Swapping side chains on a minibinder for a Halomonas phosphatase

The target is a dual specificity protein-tyrosine phosphatase from Halomonas.

Target sequence: MKHLFWLIEGALAGRPGPNNAAWDPQELYNGGIRAVLTLNRGYGVDVTSLEAVGIAHKRIPILVQEPPQPDAFEVAWPALEETSRWVWEQIQSGNPVLVHCTHGKDRTGLLLAYILVRYYGLASQEAIAHVRRVRPIALTAVGWEQFANDFLRLCQSESAFEKTVIISSQPTLQS

Starting minibinder: SQLEQEIIQLFGEIRAGGADFDDAQRRLAALQRRQRQVRNGQERDVYKLFLNLTESLLQQKRAEAARAAQ

The two are predicted to dock like this:
Amino acid sequence: MKHLFWLIEGALAGRPGPNNAAWDPQELYNGGIRAVLTLNRGYGVDVTSLEAVGIAHKRIPILVQEPPQPDAFEVAWPALEETSRWVWEQIQSGNPVLVHCTHGKDRTGLLLAYILVRYYGLASQEAIAHVRRVRPIALTAVGWEQFANDFLRLCQSESAFEKTVIISSQPTLQS
Amino acid sequence: SQLEQEIIQLFGEIRAGGADFDDAQRRLAALQRRQRQVRNGQERDVYKLFLNLTESLLQQKRAEAARAAQ
Repeated sequence: MKHLFWLIEGALAGRPGPNNAAWDPQELYNGGIRAVLTLNRGYGVDVTSLEAVGIAHKRIPILVQEPPQPDAFEVAWPALEETSRWVWEQIQSGNPVLVHCTHGKDRTGLLLAYILVRYYGLASQEAIAHVRRVRPIALTAVGWEQFANDFLRLCQSESAFEKTVIISSQPTLQS
Repeated sequence: SQLEQEIIQLFGEIRAGGADFDDAQRRLAALQRRQRQVRNGQERDVYKLFLNLTESLLQQKRAEAARAAQ
């Protein structure tokens, strides 16, 4: 599939939003996608067409000012909690997830790295490196890498608890 | 660092919702005193940010508990 990258093969993917690079819902479905998560305002996302081919849709916007400022943690925290939980629930139900924002790089990159910290127990820089193996431009806009590093470091104590609960059902993360 | 790990631990405990608020407040104040003495300026600034967020979360949790007790 064009413009799509798998963070976790067959389970979790990212891409730019449809206004940046058009998508065909039938191609997404045929490629294994069963759920789409929209992290922005959702312009150009045809929810009816996604649902018509059997793809679930959720929009949970990450409303962080760009470049992200220190106070963005209070906005990002509940959004990342909700988005990562929804993504993980879909994966656990056998529904591969496609995550997007506008460009599929910074908000998408942050969520993907957060999932690796929360559910796979990676350190912050290790998580960012894994995302960048499949999306080299992830978290490269001004301020995003530092924001993501600081955010993920602060959140890593939760990952120890989640790791204990989830180890037996977790899709394999490719190194 | 050990200071960073202690801050992260306190934040996580407050977030989980089982913290004794007075104990958390005392631990926060102790960590703030240690943060102010960190010699590396970048580390000191990052830990100040983490502690400010931890304090904000603590106050949020206290307010939620106070409303629930009405």

All structures and binding outcomes here were computed, and none was checked by experiment.

The first design swapped Glu4→His in the binder's first helix. Predicted binding fell below that of its parent, the starting sequence. Glu4 had formed a salt bridge with the target's Arg153, and the variant could not be placed reliably. Histidine carries no negative charge, so losing that pairing was a plausible cause.

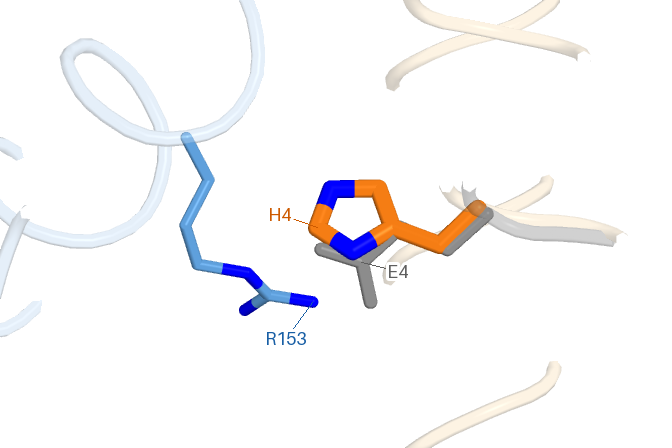
Glu4→His laid onto the parent's pose near target Arg153, with the old side chain gray, the new one orange and target residues blue. Only one of the repeated predictions is pictured each time, with dashes for its possible hydrogen bonds; the description keeps to bonds found in a majority of the models.

Val46→Thr and Leu49→Arg came together in the binder's third helix. The pair made a better predicted binder than the parent. Leu49 had rested against the target's Pro70 and Phe73, whereas Arg49 hydrogen-bonded to Gln146 and formed a salt bridge with Asp150. Position 46 only grazed the target either way. The new charge pair looked the likelier contributor, though neither swap was made alone. Both were carried into the new parent.

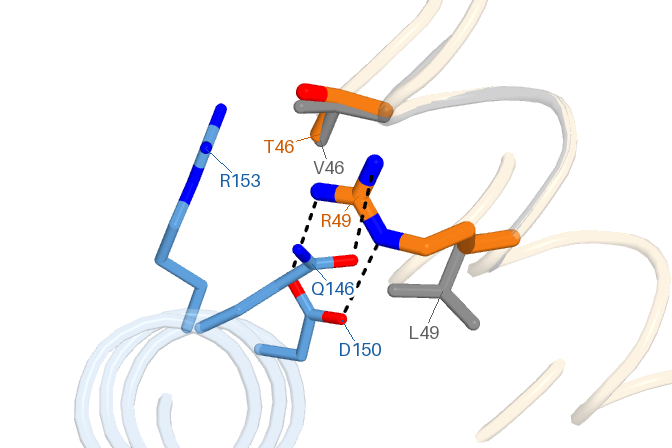
Leu49→Arg and Val46→Thr near target Gln146, Asp150 and Arg153, with the old binder laid onto the new pose.

The next design combined Ile8→Gln with Phe50→Asp. In silico, its affinity declined. Gln8 traded packing on the target's Ser157 for a backbone hydrogen bond. Asp50 formed a salt bridge with target Arg153, but sat near the like-charged Asp150, while the binder's Glu4 lost its own bridge to Arg153. One charge pair had replaced another, probably at the cost of some repulsion.

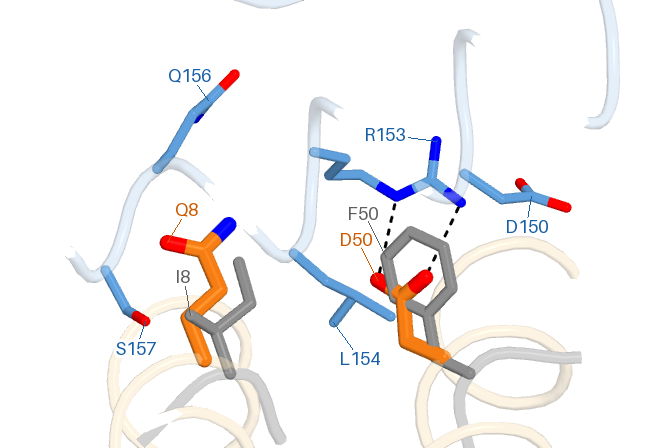
Phe50→Asp and Ile8→Gln with target Asp150, Arg153, Leu154, Gln156 and Ser157.

Phe50→Gln followed on its own. With this swap, the binder was expected to fall far short of the parent. The ring had lain against the target's Asp150, Arg153 and Leu154, and without it no dependable pose emerged. A flexible, polar amide was presumably a poor substitute for that broad nonpolar surface.

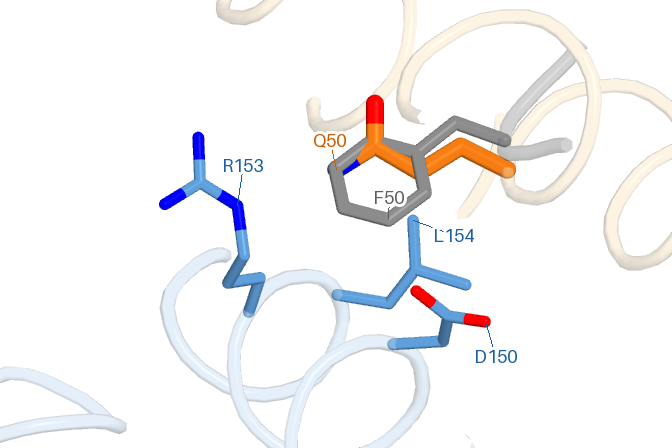
Phe50→Gln with target Asp150, Arg153 and Leu154.

Another design paired Ala16→Gln with Thr46→Glu. Its predicted affinity was compromised. Position 16 went from no lasting contact to merely brushing the target's Ser157. Glu46 made a salt bridge with target Arg153, which threonine had only skimmed, but also approached Asp150. With opposite charges so close together on the target, an acid may struggle to reach one and avoid the other.

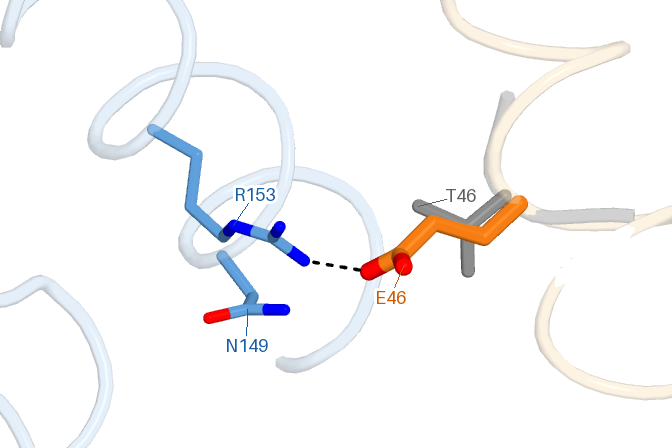
Thr46→Glu with target Asn149 and Arg153.

Phe11→Met and Phe50→Pro were then introduced together. Modelled binding dropped sharply. The binder's Phe11 had covered the target's Phe73, Trp77 and Leu154, and Phe50 had also met Leu154. The variant had no trustworthy pose. Two rings had gone, and proline tends to disrupt helices, so the loss could not be assigned to one swap.

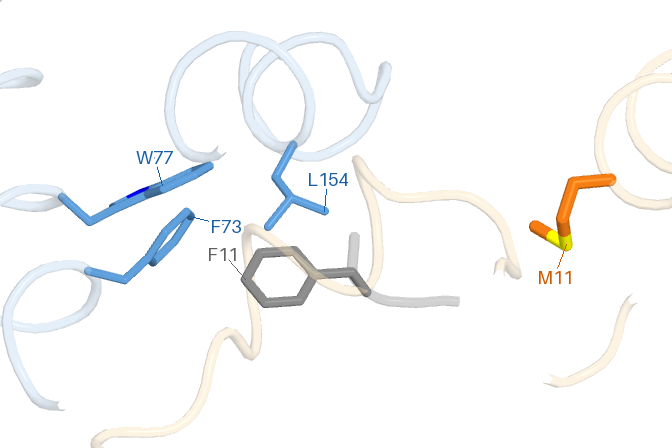
Phe11→Met laid onto the parent's pose, with target Phe73, Trp77 and Leu154.

The next swaps were Arg15→Met and Arg49→His. They made a far weaker predicted binder, whose placement was uncertain. In the parent, Arg15 had lain against the target's Trp77, and Arg49 had engaged Gln146 and Asp150. Methionine lacks the flat, charged tip that suits an aromatic neighbor, and histidine is shorter and mostly neutral. Either change could have mattered.

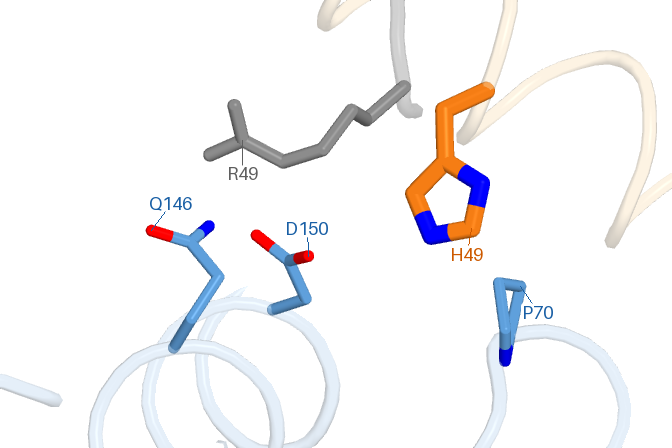
Arg49→His with target Pro70, Gln146 and Asp150.

Arg15→Ser was combined with Thr46→Ala. Computed affinity declined steeply, and again no convincing pose was found. Serine is probably too short to replace arginine against the target's Trp77, while Thr46 had only brushed target Arg153. That cast suspicion on position 15, although the pairing left the question open.

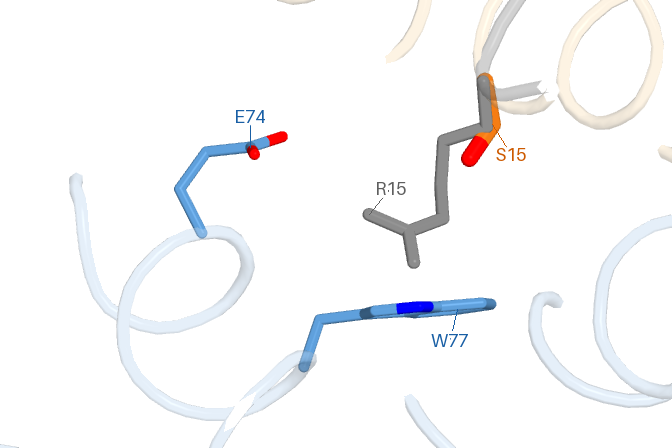
Arg15→Ser laid onto the parent's pose, with target Glu74 and Trp77.

Gln9→Arg was the only swap in the following design. The variant was expected to track the parent closely. Neither side chain kept up any contact with the target, so the added charge apparently had no partner in this pose. The swap was not retained.

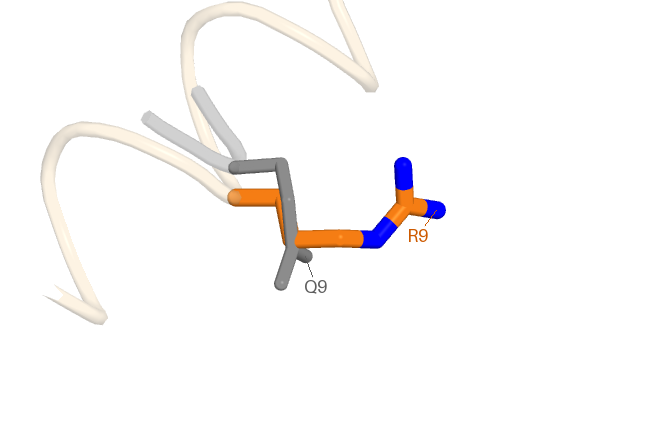
Gln9→Arg, with no target residue close enough to be drawn.

Next came Leu53→Phe in the third helix. Predicted affinity improved. Leucine had touched the target's Phe73 and Leu154, and the ring kept both while adding Glu74 and Trp77, probably filling this largely nonpolar patch more completely. The pose also shifted. The binder's Phe11 left Phe73 and reached Cys155, and its Arg15 hydrogen-bonded to target Tyr114, though near the like-charged Arg118. This design became the parent.

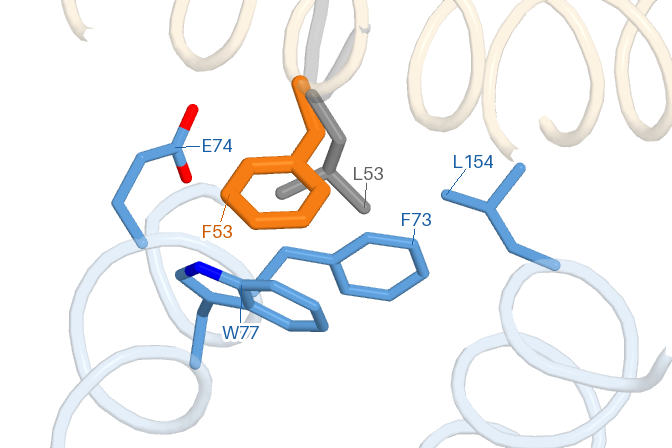
Leu53→Phe with target Phe73, Glu74, Trp77 and Leu154, with the old binder laid onto the new pose.

Phe50→Met was then paired with the reversal Phe53→Leu. Binding was predicted to be greatly reduced. Phe50 had spanned the target's Phe73, Asp150, Arg153 and Leu154, but methionine kept only Leu154. Leu53 picked up Asp150 while giving up Glu74 and Trp77. Both replacements were hydrophobic, which suggested that size and shape mattered as well.

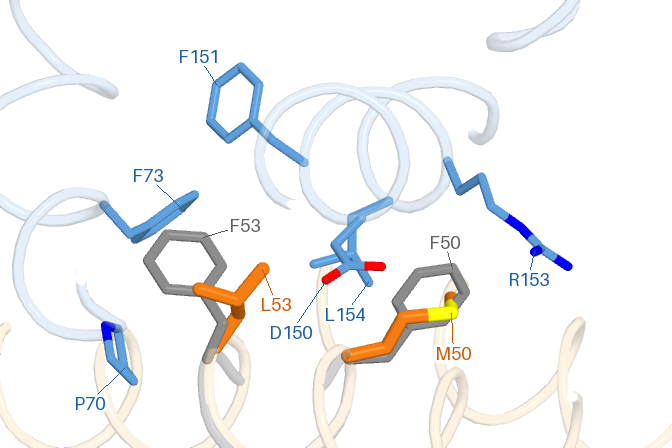
Phe53→Leu and Phe50→Met near target Phe73, Asp150, Arg153 and Leu154, with the old binder laid onto the new pose.

A further design carried Phe53→Met alone. It was predicted to be much inferior to the parent. Like leucine, methionine touched the target's Phe73, Asp150 and Leu154 but missed Glu74 and Trp77. The binder's Phe11 also lost Trp77, and its Phe50 lost Phe73. The ring at 53 therefore seemed to support its neighbors' packing as well as its own.

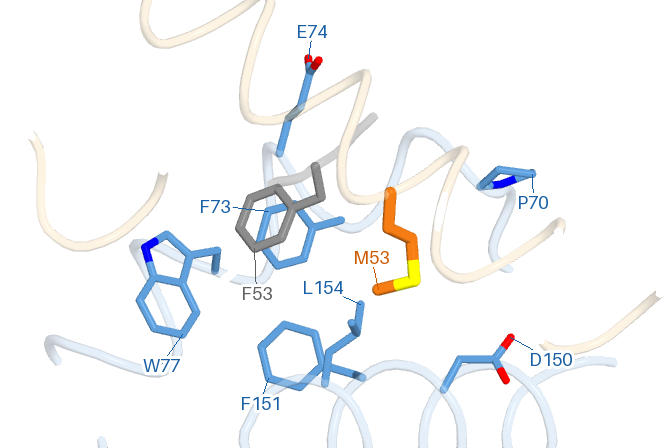
Phe53→Met with target Phe73, Glu74, Trp77, Asp150 and Leu154.

Gln9→Arg was tried again, now on the parent containing Phe53. In silico, affinity improved greatly. Here Gln9 had just reached the target's Glu158, and arginine lay against that residue and formed a salt bridge with it. The binder's Gln5 also gained packing on Glu158, and its Ile8 on Gln156. The earlier shift in pose had apparently brought a partner within range, showing why a neutral swap can be worth revisiting. Arg9 was carried forward into the new parent.

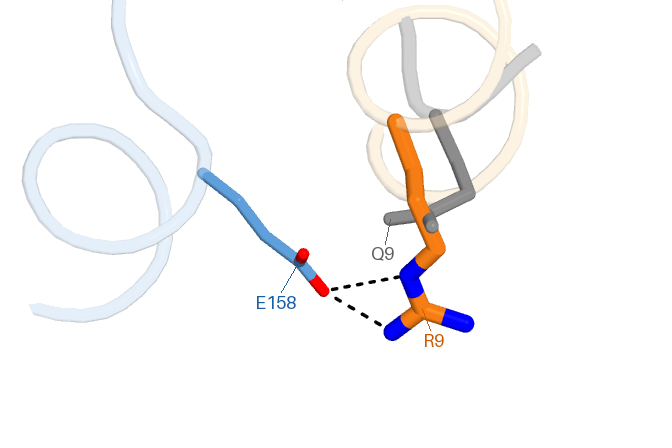
Gln9→Arg with target Glu158.

The next design joined Thr46→Glu to Phe50→Leu. It was expected to underperform the parent by a wide margin. Glu46 again formed a salt bridge with the target's Arg153. Leu50 kept Asp150 and Leu154 but lost the ring's contacts with Phe73 and Arg153, and some first-helix packing disappeared too. The added bridge did not rescue the design, though the two swaps' effects could not be separated.

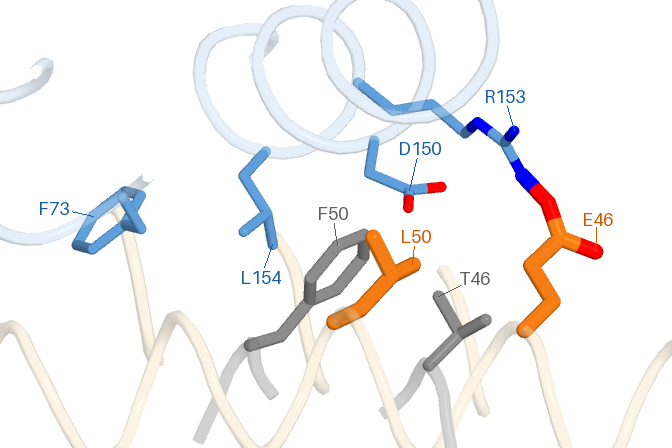
Phe50→Leu and Thr46→Glu with target Phe73, Asp150, Arg153 and Leu154.

Arg49→Glu reversed a single charge on the binder. Predicted affinity was severely compromised. Arginine had leaned on the target's Phe73 and paired with Asp150, whereas glutamate only rested on Pro70. A new hydrogen bond from the binder's Ser56 to target Glu74 did not make up the difference. The result supported a positive charge at 49, within reach of Asp150.

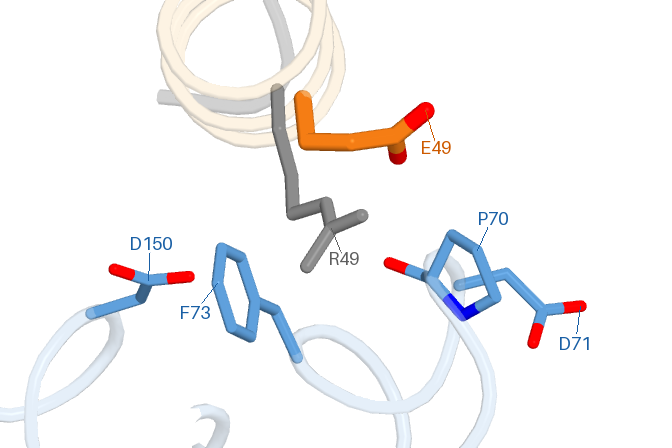
Arg49→Glu with target Pro70, Asp71, Phe73 and Asp150.

Gln5→Ile and Arg49→Leu were made together. Modelled binding was reduced. Gln5 had hydrogen-bonded to the target's Glu158 and Glu162 and touched Phe161, and isoleucine kept only the Phe161 contact. Leu49 settled against target Pro70, with no bridge to Asp150. Each swap removed a polar interaction with an acidic residue, so both may have contributed.

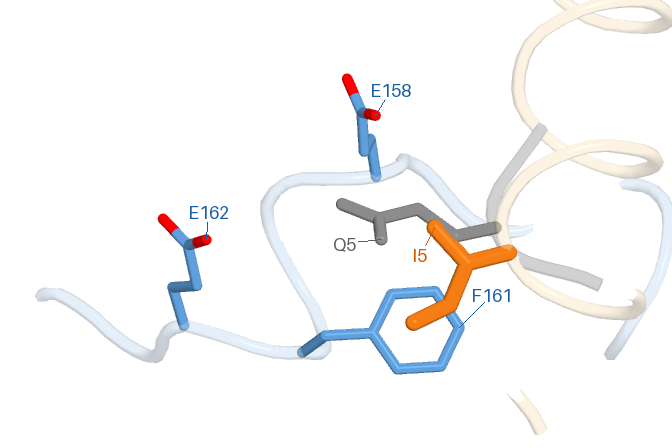
Gln5→Ile with target Glu158, Phe161 and Glu162.

Glu4→Asp shortened a binder side chain by one carbon. It made the predicted binder far inferior to the parent. The salt bridge with the target's Arg153 survived, but packing on Phe161 did not. The binder's Gln5 and Arg9 also stopped packing against Glu158, and Ile8 left Gln156. Holding the bridge with a shorter arm may have pulled the first helix out of position.

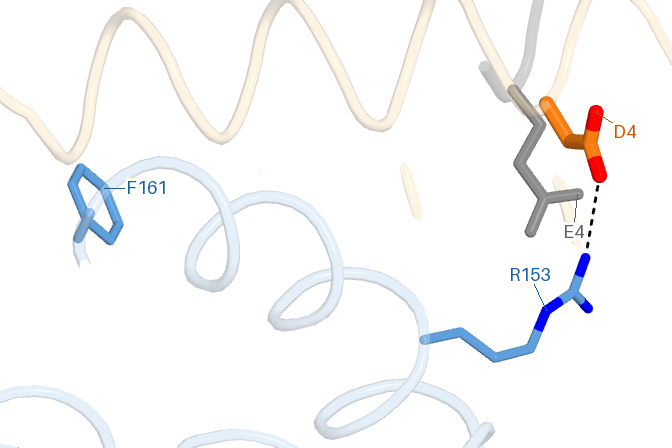
Glu4→Asp with target Arg153 and Phe161.

Ile8→Thr was another single swap in the first helix. Computed affinity declined sharply. Isoleucine had fitted against the target's Gln156 and Phe161, while threonine touched Leu154 and made a backbone hydrogen bond with Ser157. The binder's Arg9 lost its salt bridge to target Glu158, although Arg15 gained one. The larger nonpolar side chain had probably helped hold its neighbors in register.

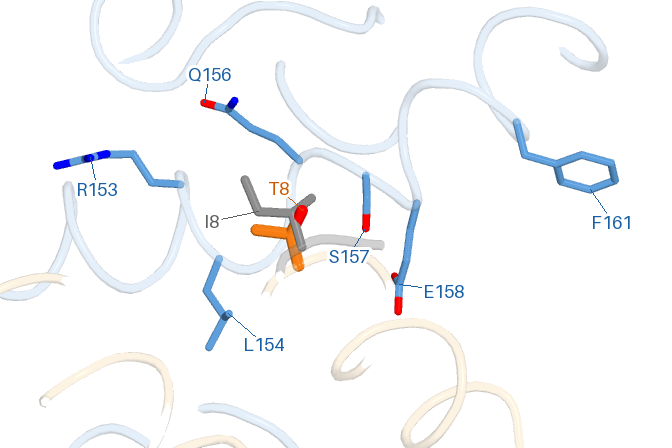
Ile8→Thr with target Arg153, Leu154, Gln156, Ser157, Glu158 and Phe161.

The best design overall carried Gln9→Arg, Val46→Thr, Leu49→Arg and Leu53→Phe. It had a confidently modelled interface and was predicted to bind far better than the starting minibinder.

Final sequence: SQLEQEIIRLFGEIRAGGADFDDAQRRLAALQRRQRQVRNGQERDTYKRFLNFTESLLQQKRAEAARAAQ

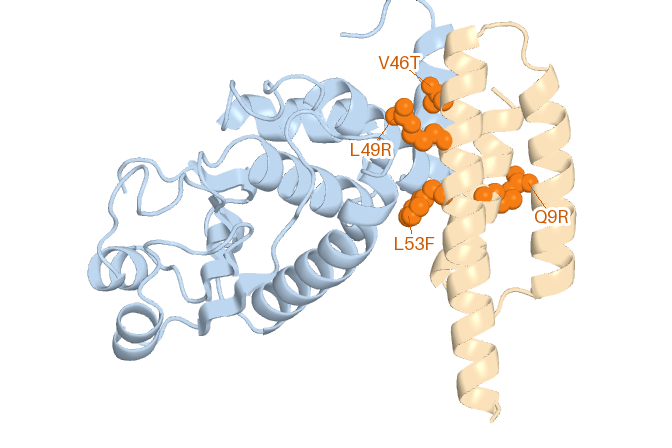
The whole final complex, with the target pale blue, the binder pale orange and side chains that differ from the start shown as orange spheres.

For this target, the predictions favor an aromatic center with charged and polar partners around it. The binder's Phe11, Phe50 and Phe53 together covered the target's Phe73, Trp77 and Leu154, with Arg15 and Leu57 also resting on Trp77. Single swaps supported the rings at 50 and 53, while Phe11 and Arg15 were only ever replaced alongside other changes.

Around that center, the predictions favor arginine at binder position 49 for the target's Asp150, and arginine at 9 for Glu158 once the pose brings them together. Position 4 was best served by glutamate, long enough to meet both Arg153 and Phe161, and position 8 by the nonpolar bulk of isoleucine. Gln5 supplied hydrogen bonds to the target's Glu158 and Glu162, though its value was not isolated.

The predictions argue against smaller or more flexible replacements for the rings, and against shortening the side chains at 4 and 8. Every design that added an acid at binder position 46, 49 or 50, near the target's Asp150, also fared worse, even when it gained a salt bridge with Arg153.